# Fitting a nanobody to a DUF1491 protein

How does a binder grip a surface where greasy side chains lie among charges and backbone groups? It must cover the hydrophobic parts while compensating any polar group it deprives of water. That is the problem posed by our target, a DUF1491 domain-containing protein from Acuticoccus.

Here is the target: MPRLRAQVWVDAYIRRCRAAGAYVSISRRGDESAGAVFIECLHADGVDLYGPRMREDGARAFERILERVPGFEVAERIEREAKFDSDLWLVTVEDREGRVFLMDDEVG

Here is the starting nanobody: QVQLQESGGGLVQAGGSLRLSCAASGSIASMLGMDWDRQAPGKQRELVATIYRLGWTNYADSVKGRFTISRDNAKNTVYLQMNSLKPEDTAVYYCNARPPDGSGPSGYYWGQGTQVTVSS

Predicted structure:
Amino acid sequence: MPRLRAQVWVDAYIRRCRAAGAYVSISRRGDESAGAVFIECLHADGVDLYGPRMREDGARAFERILERVPGFEVAERIEREAKFDSDLWLVTVEDREGRVFLMDDEVG
Amino acid sequence: QVQLQESGGGLVQAGGSLRLSCAASGSIASMLGMDWDRQAPGKQRELVATIYRLGWTNYADSVKGRFTISRDNAKNTVYLQMNSLKPEDTAVYYCNARPPDGSGPSGYYWGQGTQVTVSS
């Protein structure tokens, strides 16, 4: 299955989050075609960070790489990731309950 | 770019109170979060309190019930009210802010810090 362009995936994800009542923004804009996507979820107990997970079929999937950490730890992680991939996207979701709005096949 | 300036630190007796202020040179209304951190000599920096853009707050266990974070968007200022202070609260307290667009050197703006010393 061909991988969706990053811009298209991010736009669809943003609409999904907003339809569920979450606030969502693009904290870092990456490459519109091939950019890796990271998702930051701000919630009352801390911040989660989801990063890209490789699937054999090439579809975009995610794994939680930081859980309930202070926001500065997420910022430091993204800075390190951006040194190796300056084209990455960071999408920030603000949801008190920490929902990330990923489908079962998007999370590993 | 936004500059953050802490004030309100000082020497206080145990059981006393202080209010720290963090004045921003620009708007804080859109910041994803504003934190107070602290670092005591020989210790790692630790999160003290966070106030998120949408108003919810989070506190370190060691300060819950004693410290309160708040903000005044019209004054572009974040506060930390510290009550029932203990000698172990002695530290340099730092304000920081997370902008939504990832601006700032590592996606954060940092203050210079203000010393709080609690005597027994």

Every structure and binding effect here is a prediction, presumably a sensible guess, but never a measurement. We compare each mutant with the reference, the best design so far. Numbering runs sequentially along each chain, without an antibody scheme.

## Threonine in place of Asp35, tyrosine in place of Arg98

The nanobody's Asp35 has no stable contact, while its Arg98 forms a salt bridge with target Glu40. Computed binding falls sharply, and no reliable complex emerges. Losing the charge pair is a plausible cause, but we cannot separate the two mutations.

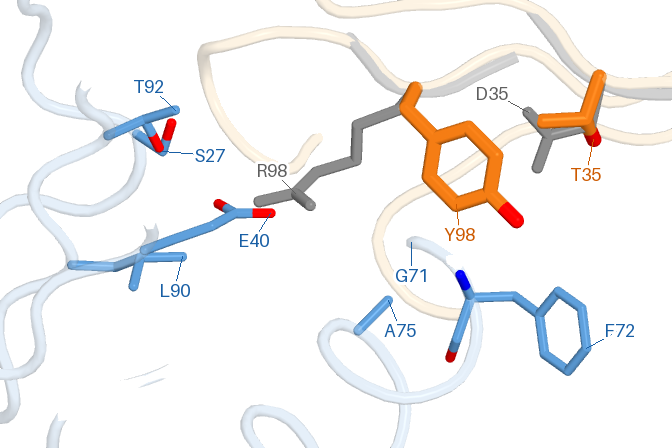
Tyr98 and Thr35 overlaid on the earlier pose near target Glu40 and Phe72, with old side chains gray, new ones orange and target residues blue. Each close-up shows one of several predicted models, with close polar atoms joined by dashes; only those that persist from model to model count as bonds in the text.

## Histidine in place of Leu32, phenylalanine in place of Tyr108

In CDR1, Leu32 touches target Thr92. In CDR3, Tyr108 lies against the target helix at Gly71, Phe72 and Ala75, hydrogen bonding to Phe72's backbone.

We get a predicted gain, and this mutant becomes the reference. His32 contacts target Tyr23, Val24, Leu42 and Thr92 and hydrogen bonds to Ser25 and Glu94, while Phe108 keeps target Gly71 and Ala75. A polar ring seems suited to those chemically mixed strands, though either mutation could contribute.

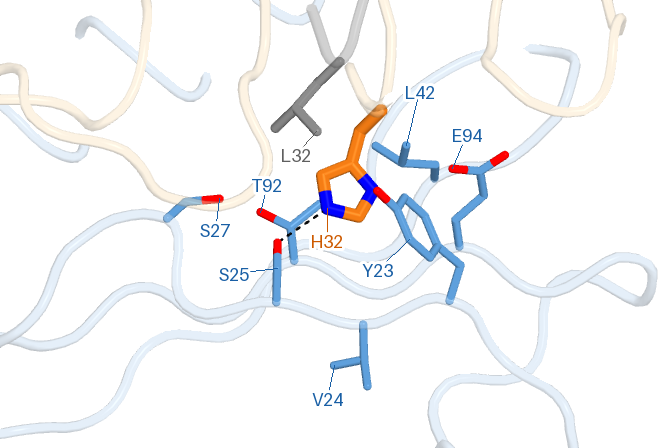
Histidine in place of Leu32, near target Tyr23, Ser25, Thr92 and Glu94.

## Histidine in place of Arg98

In this reference, Arg98 of CDR3 rests on target Leu42. The predicted loss is large, with no trustworthy placement of the nanobody. Histidine probably lacks the reach and charge needed near target Glu40.

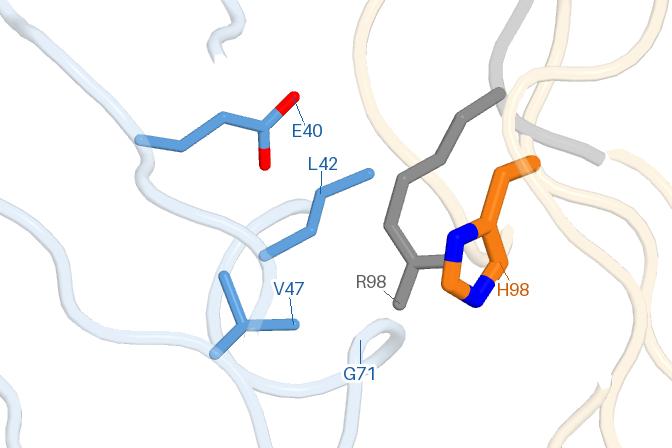
Histidine in place of Arg98, near target Glu40 and Leu42.

## Leucine in place of His32

This reversal removes the ring bonded to target Ser25 and Glu94, leaving the nanobody's Phe108 as the only mutation. Computed binding goes far down, and the docking becomes uncertain. So His32 matters alongside Phe108, perhaps through hydrogen bonds that leucine cannot make.

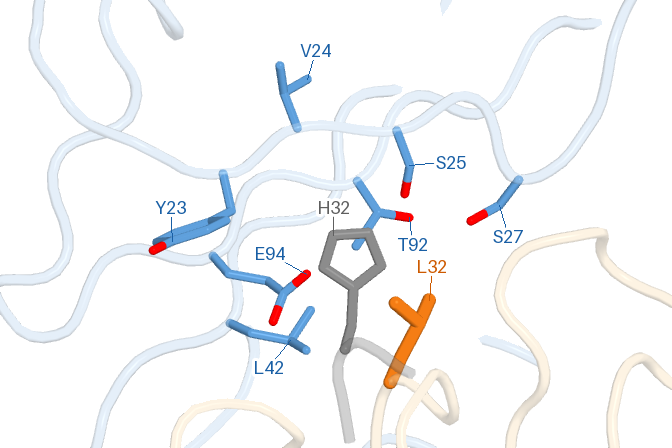
Leucine in place of His32, near target Ser25, Thr92 and Glu94.

## Arginine in place of Gly107

Gly107 in CDR3 only grazes target Ser27. A heavy predicted loss follows, leaving no dependable contacts to inspect. The loop may need glycine's small size or backbone freedom.

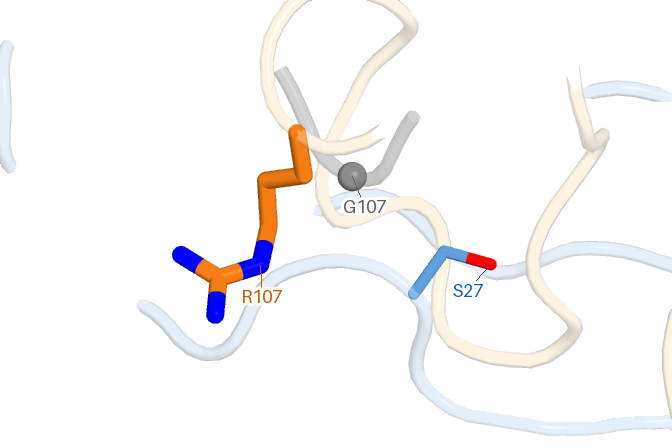
Arginine in place of Gly107, overlaid on the earlier pose near target Ser27.

## Tyrosine in place of Ser106

Next door, Ser106 touches target Ala75 and Glu79, hydrogen bonding to the latter. Computed binding goes down. The tyrosine lies on target Ile78, Glu79 and Ala82 without that bond, and the nanobody's Trp110 loses target Ala75. The extra bulk apparently cannot replace a short polar contact.

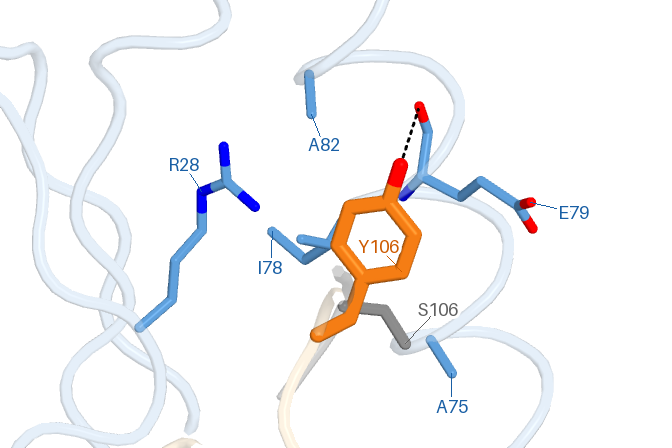
Tyrosine in place of Ser106, near target Ile78, Glu79 and Ala82.

## Glutamate in place of Phe108

The nanobody's Phe108 covers target Gly71 and Ala75. This mutant suffers a large predicted loss and has no convincing bound arrangement. A carboxylate is probably a poor cover for this nonpolar patch, especially with target Glu40 nearby.

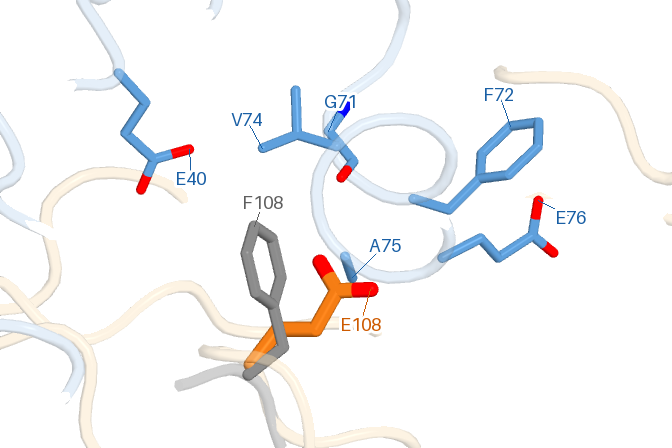
Glutamate in place of Phe108, overlaid on the earlier pose near target Glu40, Gly71 and Ala75.

## Glycine in place of Asp35, isoleucine in place of Phe108

Both nanobody residues face the helix: Asp35 brushes target Gly71 and Phe72, and Phe108 sits on target Gly71 and Ala75. Computed binding drops steeply, and the complex is unreliable. Branched isoleucine may fit less well than a flat ring, but the glycine could also be responsible.

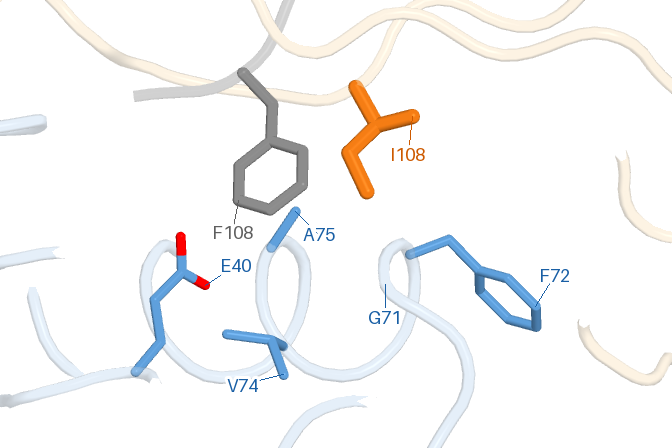
Isoleucine in place of Phe108, near target Gly71, Phe72 and Ala75.

## Leucine in place of Asn96, arginine in place of Ser106

In CDR3, Asn96 lightly touches target Phe72, and Ser106 bonds to target Glu79. The result is a large predicted loss, without a credible docking. Arginine could in principle pair with that glutamate, but we have no contacts to explain the outcome or apportion blame.

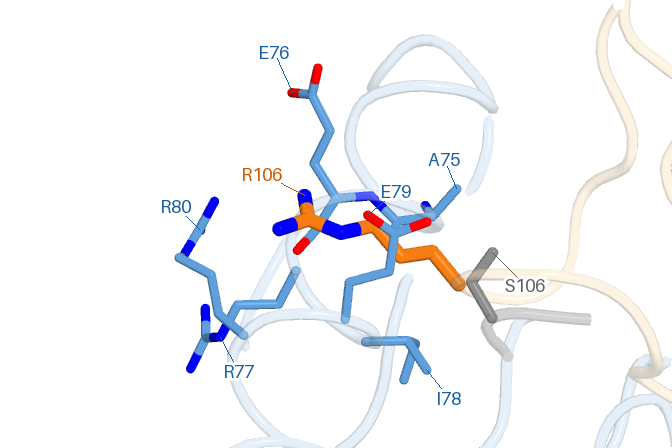
Arginine in place of Ser106, overlaid on the earlier pose near target Ala75 and Glu79.

## Phenylalanine in place of Tyr52

In CDR2, Tyr52 contacts target Leu42, His43 and Ala44, hydrogen bonding to His43's backbone. Computed binding holds about level, and the reference stays. Phe52 keeps only target Leu42, suggesting that the hydroxyl brings little net benefit.

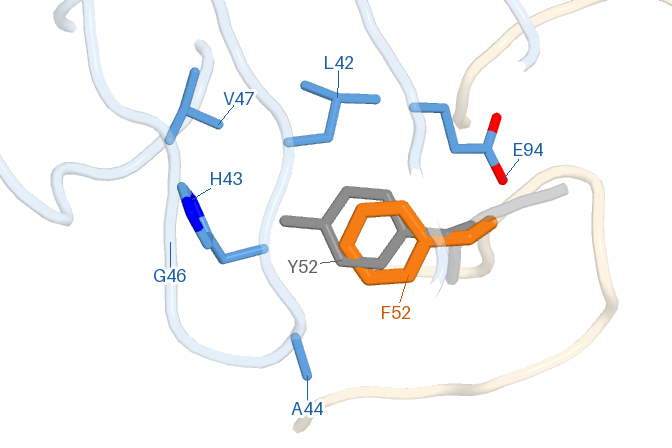
Phenylalanine in place of Tyr52, near target Leu42, His43 and Ala44.

## Leucine in place of Pro105

The backbone of Pro105 in CDR3 hydrogen bonds to target Arg28. Here we see a predicted loss. Leucine finds no lasting partner, and the nanobody's His32 loses its bond to target Glu94. Proline's rigidity may help position the loop.

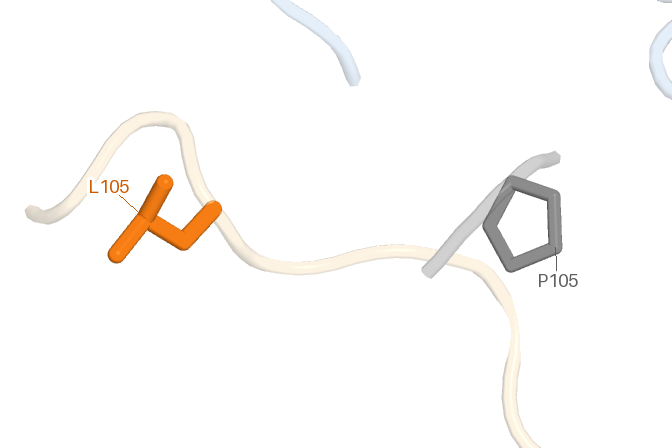
Leucine in place of Pro105, with the old binder overlaid on the new pose and no target residue close enough to draw.

## Alanine in place of Gly102, lysine in place of Ser106

Gly102 in CDR3 skims target Ile26, Ser27 and Arg28, while Ser106 bonds to target Glu79. Computed binding declines. Ala102 and Lys106 make only faint contact with target Ser27 and Glu79, respectively, and CDR1 loses contacts too. Every mutant replacing Ser106 has fared worse, which hints at the lysine without isolating it.

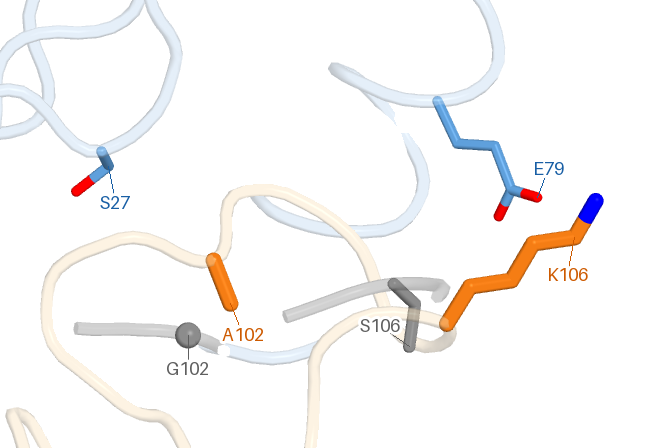
Lys106 and Ala102 near target Glu79 and Ser27, with the old binder overlaid on the new pose.

## Leucine in place of Gly102

Now that glycine, loosely touching the target around Ser27, changes alone. Computed binding goes up, making this the reference. Leu102 forms a backbone-to-backbone hydrogen bond with target Ser27 and touches target Ala75, plausibly linking strand and helix.

Elsewhere, the nanobody's Arg98 and Asn58 gain bonds to target Ser27 and the Asp45 backbone, respectively, while its His32 loses the bond to target Ser25. The benefit may come partly from this wider resettling.

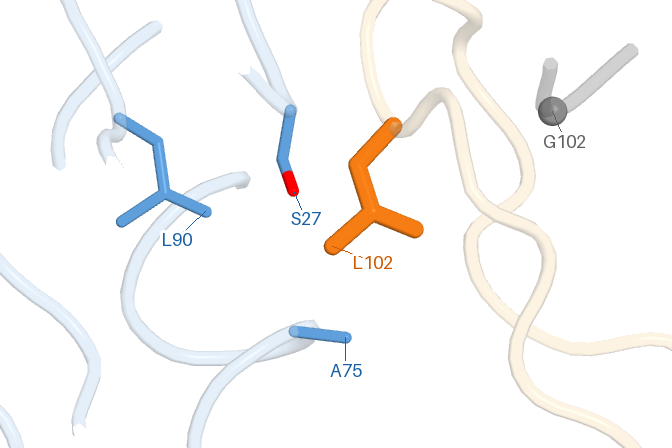
Leucine in place of Gly102 near target Ser27, Ala75 and Leu90, with the old binder overlaid on the new pose.

## Methionine in place of Leu54, lysine in place of Asn58

In CDR2, Leu54 meets target Tyr23 and Glu94, and Asn58 bonds to the backbone of target Asp45. Together the mutations give a predicted loss. Methionine keeps the same partners, while lysine touches target Asp45 and Gly46 without the hydrogen bond. That missing bond is one candidate explanation.

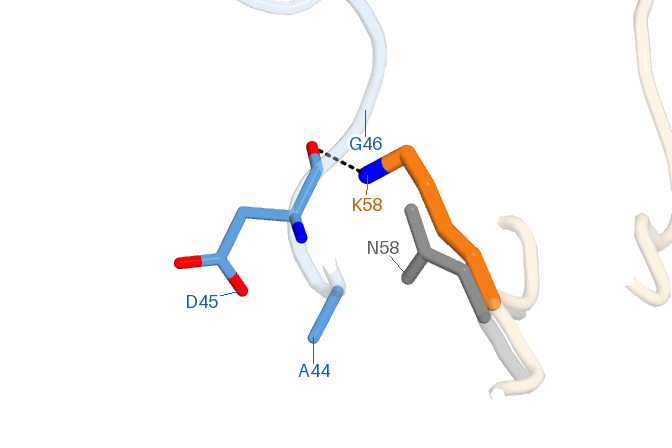
Lysine in place of Asn58, near target Ala44, Asp45 and Gly46.

## Valine in place of Asn58

This mutant changes only the nanobody's amide that bonds to target Asp45. Computed binding falls a long way. Valine touches target Ala44 and Asp45, but its side chain cannot hydrogen bond, and the nanobody's Trp56 loses target Ala44. Both replacements suggest that asparagine's polar geometry matters here.

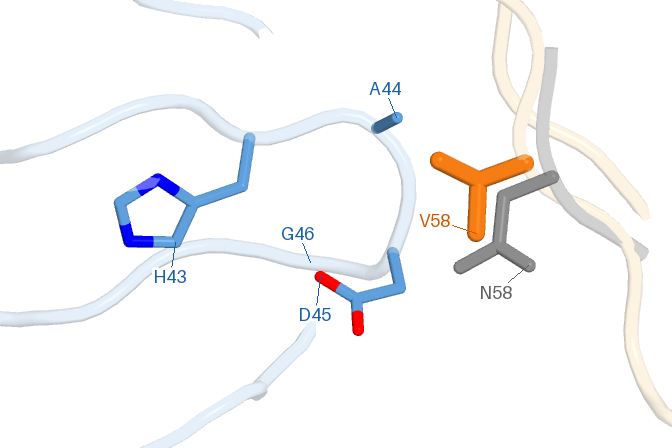
Valine in place of Asn58, near target Ala44 and Asp45.

## Phenylalanine in place of Tyr52, alongside Leu102

In the current reference, the nanobody's Tyr52 touches target Leu42 and Ala44, with no bond to target His43. The predicted gain is large, and the mutation is kept. Phe52 lies against target Leu42, Gly46 and Val47.

This same mutation was neutral earlier. Probably the hydroxyl now lacks a partner, so removing it sacrifices no bond and lets the ring settle onto a nonpolar patch.

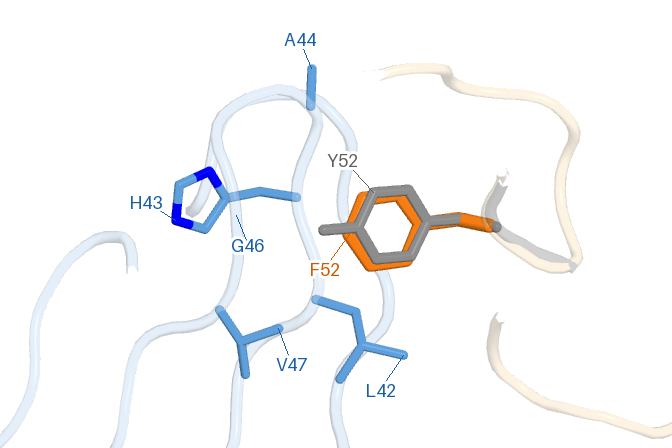
Phenylalanine in place of Tyr52, near target Leu42, Gly46 and Val47.

## His32, Phe52, Leu102 and Phe108 together

The best design carries these four mutations, with a confidently modelled interface and computed binding far above the start.

Its sequence is: QVQLQESGGGLVQAGGSLRLSCAASGSIASMHGMDWDRQAPGKQRELVATIFRLGWTNYADSVKGRFTISRDNAKNTVYLQMNSLKPEDTAVYYCNARPPDLSGPSGFYWGQGTQVTVSS

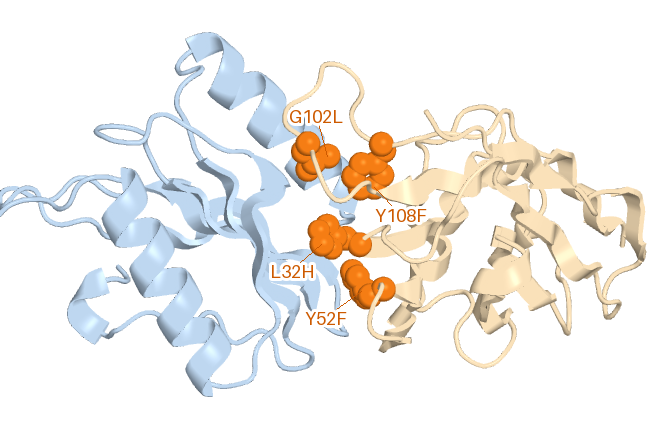
The whole final complex, with the target pale blue, the binder pale orange and side chains that differ from the start as orange spheres.

So what does this target want? Around its Leu42, the predictions favor a polar ring at nanobody position 32 and, once Leu102 is present, phenylalanine at 52. They favor leucine at 102, with its backbone bonded to target Ser27, and an aromatic ring at 108 against the helix.

Among the polar contacts, they favor the nanobody's Arg98, which reaches target Glu40, Ser27 and Thr92, and its Asn58, bonded to the target's Asp45 backbone. Its Arg53 pairs with target Glu94 and its Trp56 makes broad contact, though neither is tested by mutation.

The predictions argue against shortening the nanobody's Arg98, putting an acid at 108, or adding bulk at Pro105, Ser106 and Gly107. They also caution against trading a well-placed hydrogen bond at 58 or 106 for packing alone.